How can a small protein cover a greasy surface while satisfying the charges beside it? The target, an S-type pyocin domain-containing protein from Gammaproteobacteria, poses this problem at a mostly helical site where leucine, isoleucine and methionine lie near arginine and glutamate. The binder is a 64-residue minibinder that meets it with two helices. All structures and binding outcomes here are computational estimates, and none has been measured.

Target sequence: MTLSGSRQIPGWSQCIFTLIVLMVKRHTRRFGELEDNKLMIERLEKILTNKLTATDIDKRFYTHEIRELERYRMLGIPDDVNDKSVWNDAHTATLEDFKINEKTQPLYTSEAEDAYIKAELKNSLGSK

Starting binder sequence: MSKSFEEKQKKFYKFYSQLMSLKKKYDSADPKDKEKIEKEINEFFDKNMDDFIDLVYYFIYYNL

Predicted complex (target, then binder):
Amino acid sequence: MTLSGSRQIPGWSQCIFTLIVLMVKRHTRRFGELEDNKLMIERLEKILTNKLTATDIDKRFYTHEIRELERYRMLGIPDDVNDKSVWNDAHTATLEDFKINEKTQPLYTSEAEDAYIKAELKNSLGSK
Amino acid sequence: MSKSFEEKQKKFYKFYSQLMSLKKKYDSADPKDKEKIEKEINEFFDKNMDDFIDLVYYFIYYNL
């Protein structure tokens, strides 16, 4: 079912998806430049311009990020603050909200996960 | 509350128009002015975020 109660609002889906992308960027920015988030946001940009069709992974990703953003705001954390003490609880609670098992219902593409692991490995080898 | 959808769309259109105006202003601004416009954009998000989240949930619910 489409959200077209006023049937004559062309571009509604694209306009609201623009808002989604901007909100996801705002939330993920608080964590710094994480490679998995960067690649997923690049996918969302392509979806916005019809260069890529959204998959279930993409939909889980932005839905999770938006809910997590709401949760951070309910905790009183400013949008530009990375409060590391709350991340694990907020992330886990958000997965529970949508009954997501990350192992069977990933939030990130294999490419994005690989990029994150590569970046973490580089960090742990930083004295090369 | 069946009539709230139309109210949400009207509110969204107003927000979207304001947001796109700010984005255009930012994209066309001289580099020295971008920081001030970015602050305006941040204030716009801070003021309206609860409404944005509500609108986005409505979209997600009906399009997923």

Each variant makes one or more replacements in the working design, the best binder so far, and is compared with it.

## Variant 1: F5N+Y57K

Can I order F5N+Y57K without worrying about losing binding?

Result: No, predicted binding drops, and the working design stays. In helix 2, binder Y57 lies against target R67 and E70 and hydrogen-bonds to E70. Lysine forms a salt bridge with E70 but gives up R67, so charge pairing may be a poor trade for the ring. Position 5, in helix 1, has no steady contact either way, though F5N could share the blame.

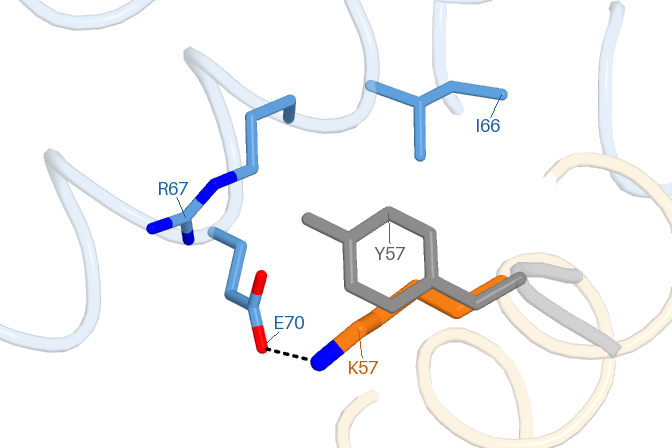
Y57K beside target I66, R67 and E70, with the old side chain gray, the new one orange and target residues blue. These views use one predicted model apiece and draw its polar contacts as dashes; a bond that most other predictions lack is treated as absent in the text.

## Variant 2: M49L

Is M49L expected to keep, gain or lose binding?

Result: It is expected to lose binding and is set aside. Binder M49, in helix 2, touches target M23, L69 and R73. Branched leucine may fit these surroundings less readily than flexible methionine, but the variant cannot be placed reliably on the target, so its contacts offer no explanation.

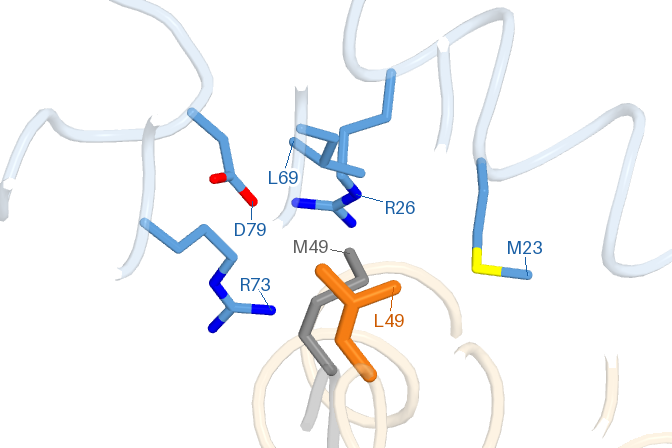
M49L with target M23, R26, L69, R73 and D79.

## Variant 3: I53F

Should I expect I53F to leave binding intact, or change it?

Result: Expect a change for the better; I53F enters the working design. Binder I53, in helix 2, touches target M23 and E70. Phenylalanine keeps both and reaches I66, L69 and R73, suggesting that its ring fills space isoleucine leaves open. Its neighbours adjust, with binder M49 releasing target M23 and L69.

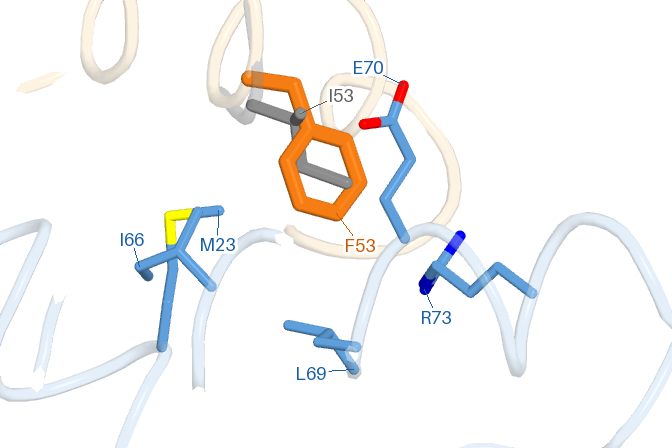
I53F among target M23, I66, L69, E70 and R73.

## Variant 4: F5W

Could F5W weaken the interaction with the target?

Result: Unlikely; predicted binding stays similar, and F5 is retained. Tryptophan reaches from helix 1 to target W12, where phenylalanine has no lasting partner. An added aromatic contact apparently need not bring an advantage.

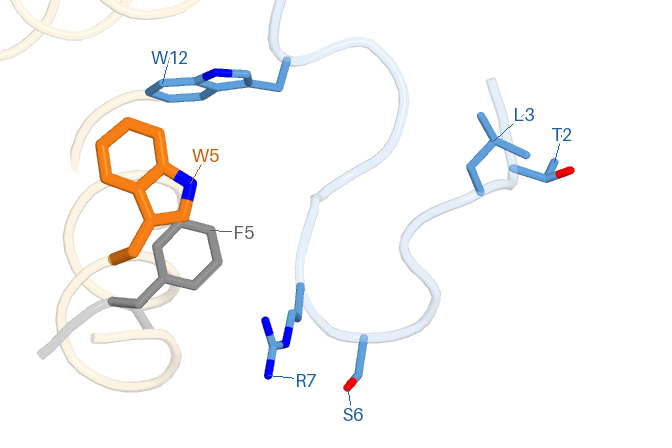
F5W near target T2, L3, S6, R7 and W12.

## Variant 5: Y16D+F59L

Can I order Y16D+F59L without risking binding?

Result: No, binding is predicted to fall, and neither is kept. In helix 1, binder Y16 rests on target C15 and T18; aspartate instead hydrogen-bonds to S13 and touches I16. In helix 2, binder F59 covers target S13, I16, F17 and I20, whereas leucine meets only W12. The binder also shifts position. Lost aromatic surface is a plausible cause, but this pair cannot apportion the effect.

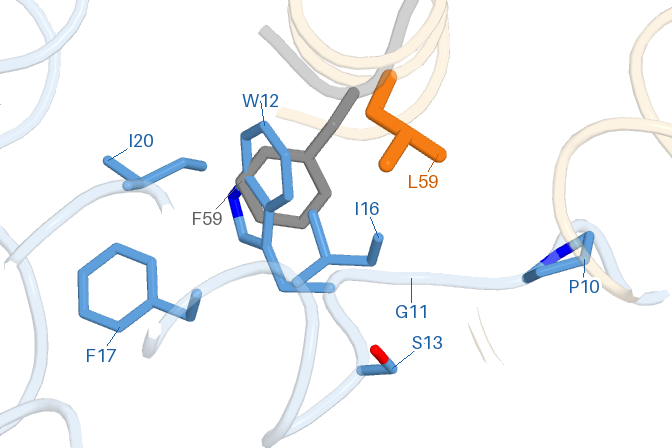
F59L with target W12, S13, I16, F17 and I20.

## Variant 6: F59L

Would F59L alone keep, gain or lose binding?

Result: It is predicted to lose binding, so F59 stays. Leucine touches target W12 and I16 but leaves S13, F17 and I20. With the replacement isolated, the likely lesson is that this patch needs the reach of the ring as well as its hydrophobicity.

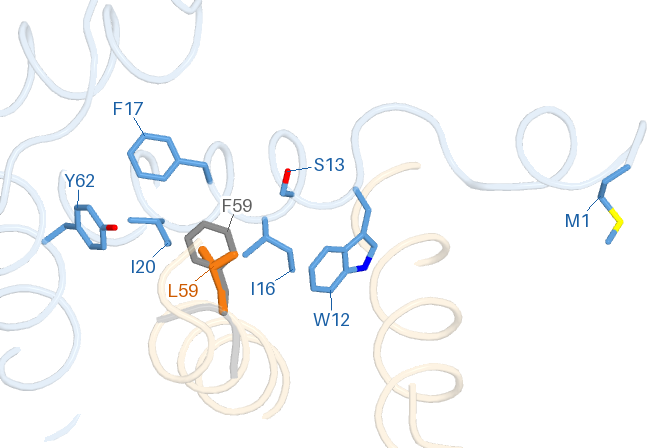
F59L alongside target W12, S13, I16, F17, I20 and Y62.

## Variant 7: V56F+Y58F

Should V56F+Y58F leave binding as it is, or alter it?

Result: The predicted change is for the worse, and both helix 2 replacements are dropped. Binder V56 nestles among target L19, I20 and I66; phenylalanine trades L19 for T63. Binder Y58 only grazes target W12, while F58 sits against it. Nearby, binder Y57 loses target I66 and binder F59 loses target F17. Extra bulk at 56 may displace them, though neither replacement is tested alone.

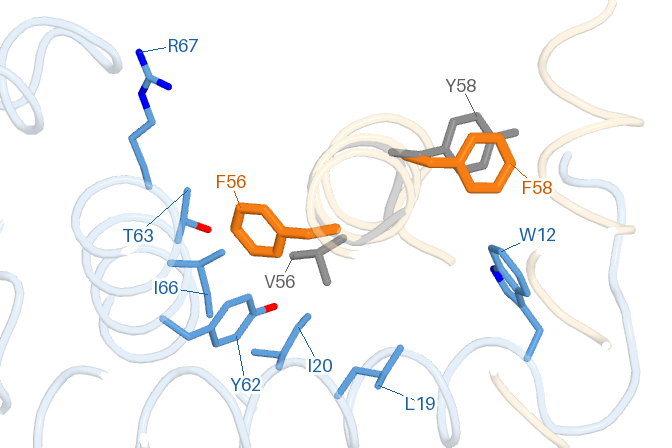
V56F+Y58F with target W12, L19, I20, T63 and I66.

## Variant 8: F53P

Could F53P weaken the interaction?

Result: Yes, predicted binding is far weaker, and F53 remains. Proline removes the ring that spans target M23, I66, L69, E70 and R73, and it lacks the backbone amide hydrogen that a helix uses. Either could matter, but no dependable arrangement of the complex emerges to tell them apart.

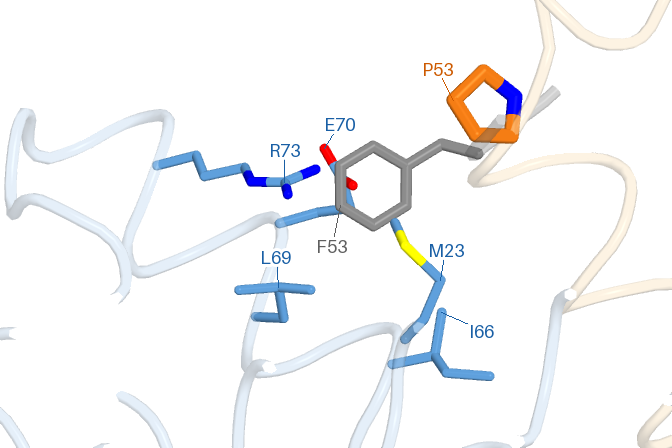
F53P amid target M23, I66, L69, E70 and R73.

## Variant 9: M49L

With F53 in place, can I order M49L without fear of losing binding?

Result: Yes, predicted binding improves, and M49L joins the working design. Binder M49 now touches only target R73; leucine keeps it and recovers M23. Binder N42 also gains hydrogen bonds to target R26 and R29, although binder F52 loses target L19 and M23. The same replacement fares worse beside I53, so the ring one helical turn away probably reshapes the space available to leucine.

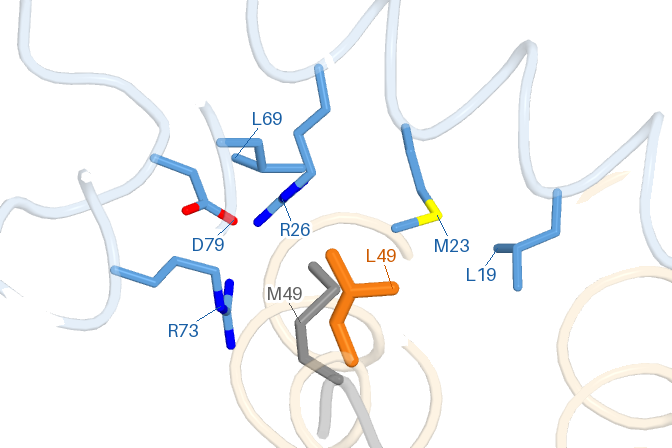
M49L beside target L19, M23, R26, L69 and R73.

## Variant 10: K23L

Is K23L likely to keep, gain or lose binding?

Result: A loss is predicted, so K23 stays. This helix 1 lysine has no stable partner, while leucine reaches target C15 and L19. However, the binder moves, and its F12 leaves target C15, I16 and L19. The new hydrophobic group may compete for a patch that is already well covered.

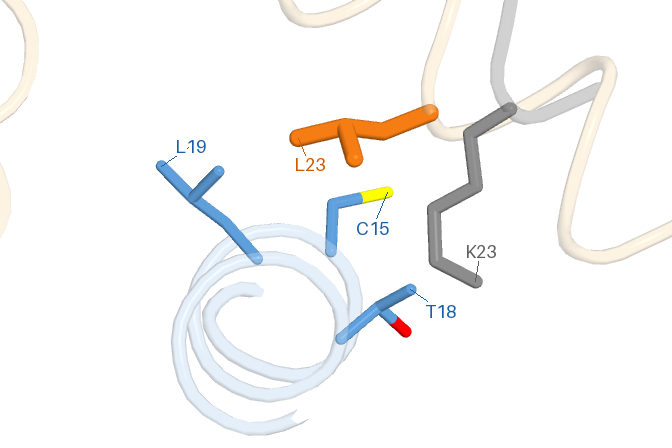
K23L near target C15, T18 and L19, with the old binder laid onto the new pose.

## Variant 11: Y13K

Should I expect Y13K to preserve binding, or change it?

Result: Expect a large change for the worse; Y13 is retained. In helix 1, this tyrosine leans on target W12, whereas lysine merely brushes I9. Farther away, binder N42 loses hydrogen bonds to target R26 and R29, and binder D50 loses its salt bridge to target R73. The ring may help seat the whole binder.

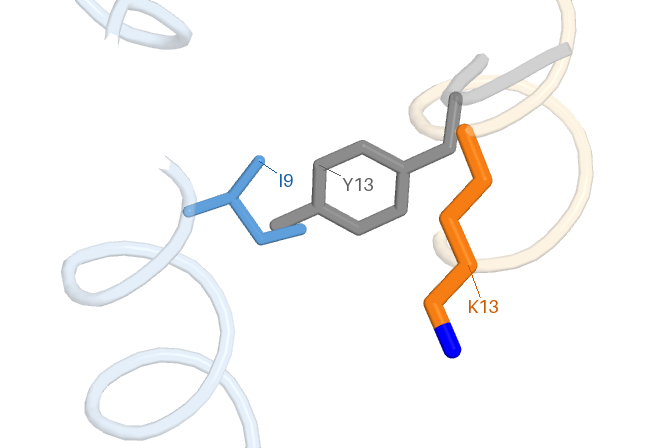
Y13K and target I9, with the old binder superimposed on the new pose.

## Variant 12: M20Y+N42Q

Might M20Y+N42Q weaken the interaction?

Result: Yes, the modelled interaction weakens, and neither is adopted. Binder M20, in helix 1, skims target T18 and L22; tyrosine settles on C15. Binder N42, in helix 2, hydrogen-bonds to target R26 and R29, but the longer glutamine only grazes L22 and R26. The binder shifts, separating its Y13 from target W12. Added bulk, lost hydrogen bonds or both could be responsible.

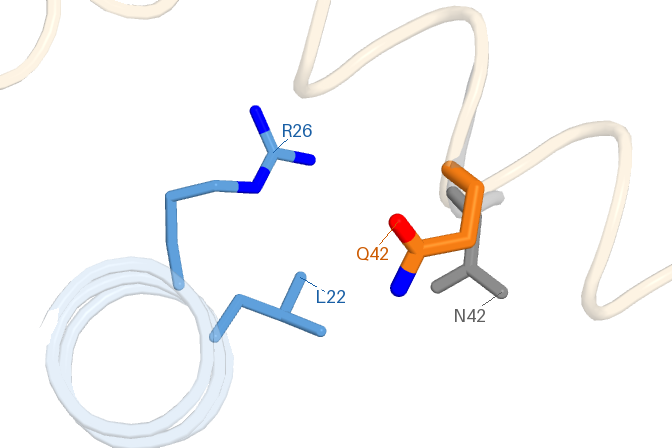
N42Q near target L22 and R26, with the old binder overlaid on the new pose.

## Variant 13: F45L+Y62N

Can I order F45L+Y62N and expect no loss of binding?

Result: Yes, binding is predicted to improve, and both helix 2 replacements enter the working design. Leucine preserves the contacts of binder F45 with target L22 and R26 and adds a backbone hydrogen bond to R73. Binder V56 regains target L19. A smaller side chain may let the helix settle, but Y62N could contribute too, despite having no steady contact before or after.

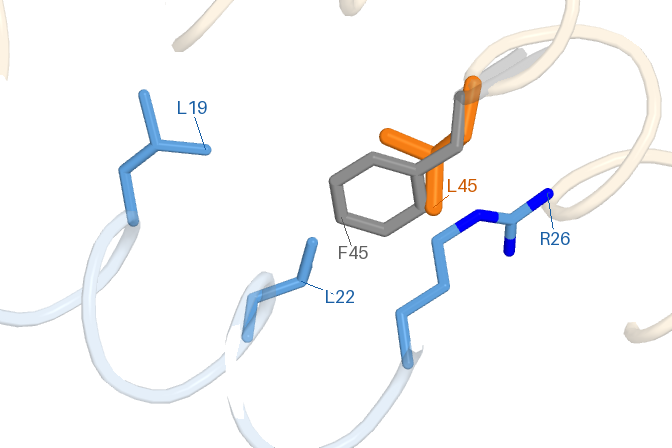
F45L with target L19, L22 and R26.

## Variant 14: I37A

Is I37A expected to keep, gain or lose binding?

Result: It is expected to lose binding, so I37 stays. Neither side chain at this helix 2 position engages the target consistently, yet binder L19 loses target L22. Direct contacts do not explain this; isoleucine may support the binder's own fold.

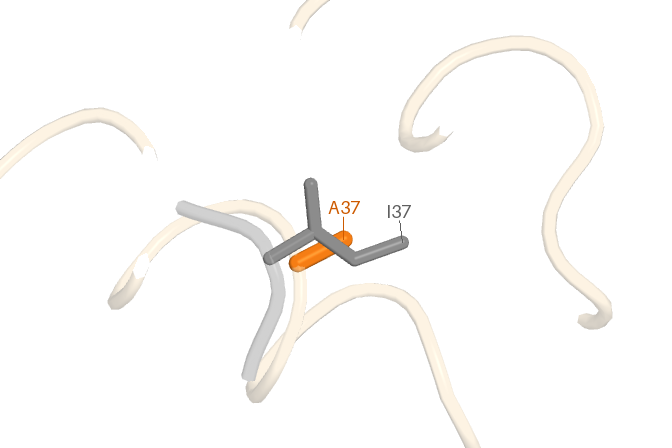
I37A, with no target residue close enough to be drawn.

## Variant 15: K10E

Should I expect K10E to leave binding intact, or change it?

Result: Expect it to stay about intact; the working design is unchanged. Neither residue at this helix 1 position has a steady target partner, which may explain why charge reversal is tolerated, even as binder F12 loses target W12.

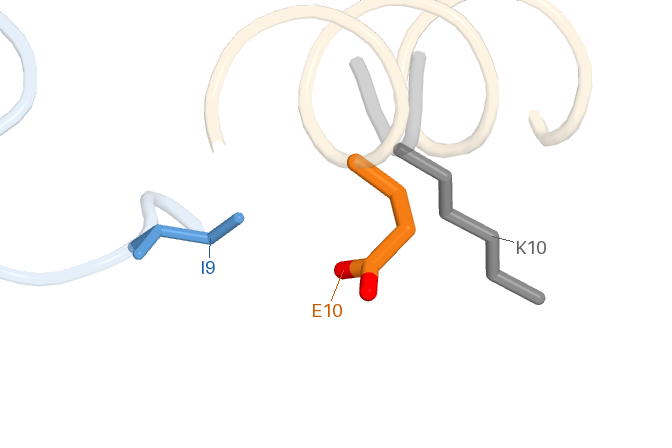
K10E near target I9.

## Variant 16: K36E+Y57W

Could K36E+Y57W weaken the interaction?

Result: Yes, predicted binding falls sharply, and both helix 2 replacements are discarded. Position 36 has no lasting contact in either form. Like binder Y57, tryptophan touches target I66 and R67 and hydrogen-bonds to E70, but it exchanges packing against E70 for T63 and F98. Binder L55 loses target I16. These modest changes do not readily explain so large a drop, and neither replacement is isolated.

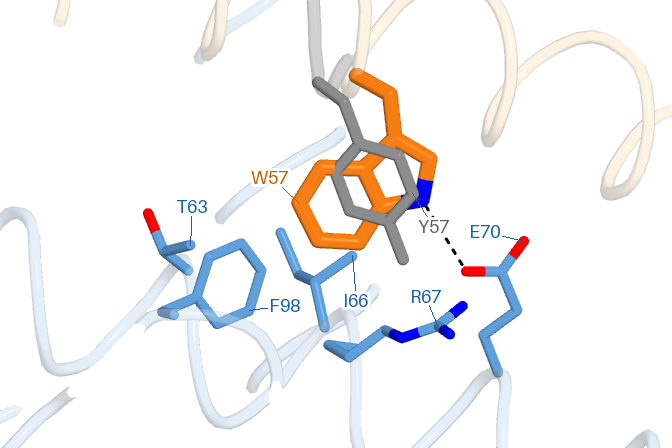
Y57W among target T63, I66, R67, E70 and F98.

## Variant 17: N42D

Can I order N42D without worrying about losing binding?

Result: Yes, predicted binding holds steady, though N42 is retained. Binder N42 hydrogen-bonds to target R26; aspartate keeps the backbone bond and forms salt bridges with R26 and R29. Binder L45, however, loses its backbone hydrogen bond to target R73. That loss, or the cost of stripping water from the charges, may offset the gain.

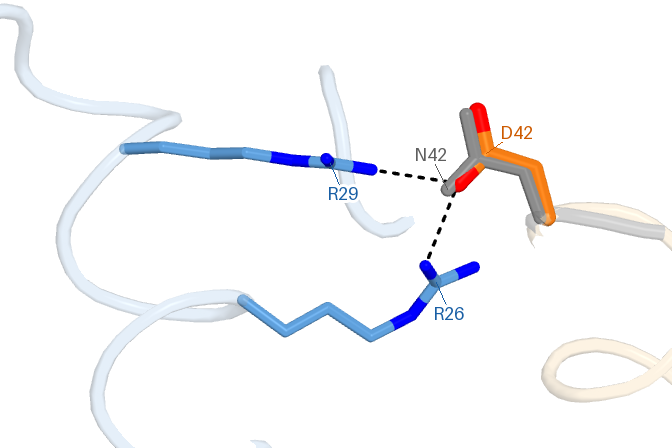
N42D beside target R26 and R29.

## What the target wants

The best design carries F45L+M49L+I53F+Y62N. It is predicted to bind far better than the start, with a confidently modelled interface.

Final binder sequence: MSKSFEEKQKKFYKFYSQLMSLKKKYDSADPKDKEKIEKEINEFLDKNLDDFFDLVYYFIYNNL

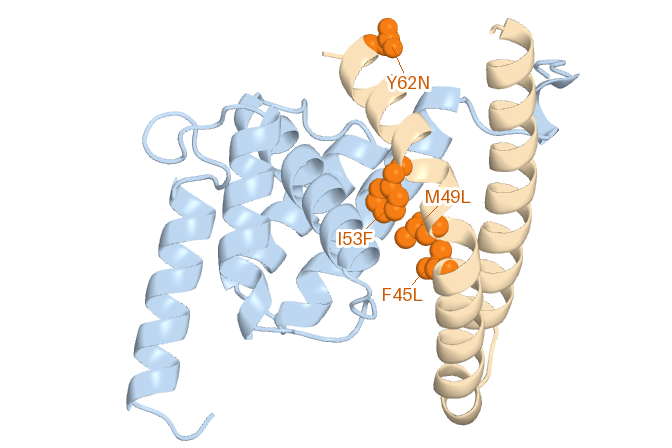
The whole final complex, with the target pale blue, the binder pale orange and side chains that differ from the start as orange spheres.

The predictions favor a hydrophobic face with carefully sized side chains. On binder helix 2, they favor phenylalanine at 53, spanning target M23, I66 and L69, and at 59, covering target I16 and I20. Leucine suits 49 once F53 is present. Binder L45, V56 and Y57 complete this core, though their evidence comes from paired replacements. On helix 1, the rings of F12, Y13 and Y16 cover the target from I9 to L19, with the clearest support for Y13.

At the polar edge, binder D46 and D50 pair with the target's R26 and R73 region, and position 42 accepts asparagine or aspartate. The predictions disfavor proline at 53, lysine at 13, leucine at 59, added hydrophobic groups that pull the binder out of position, and trimming I37 to alanine, even though it lies away from the target.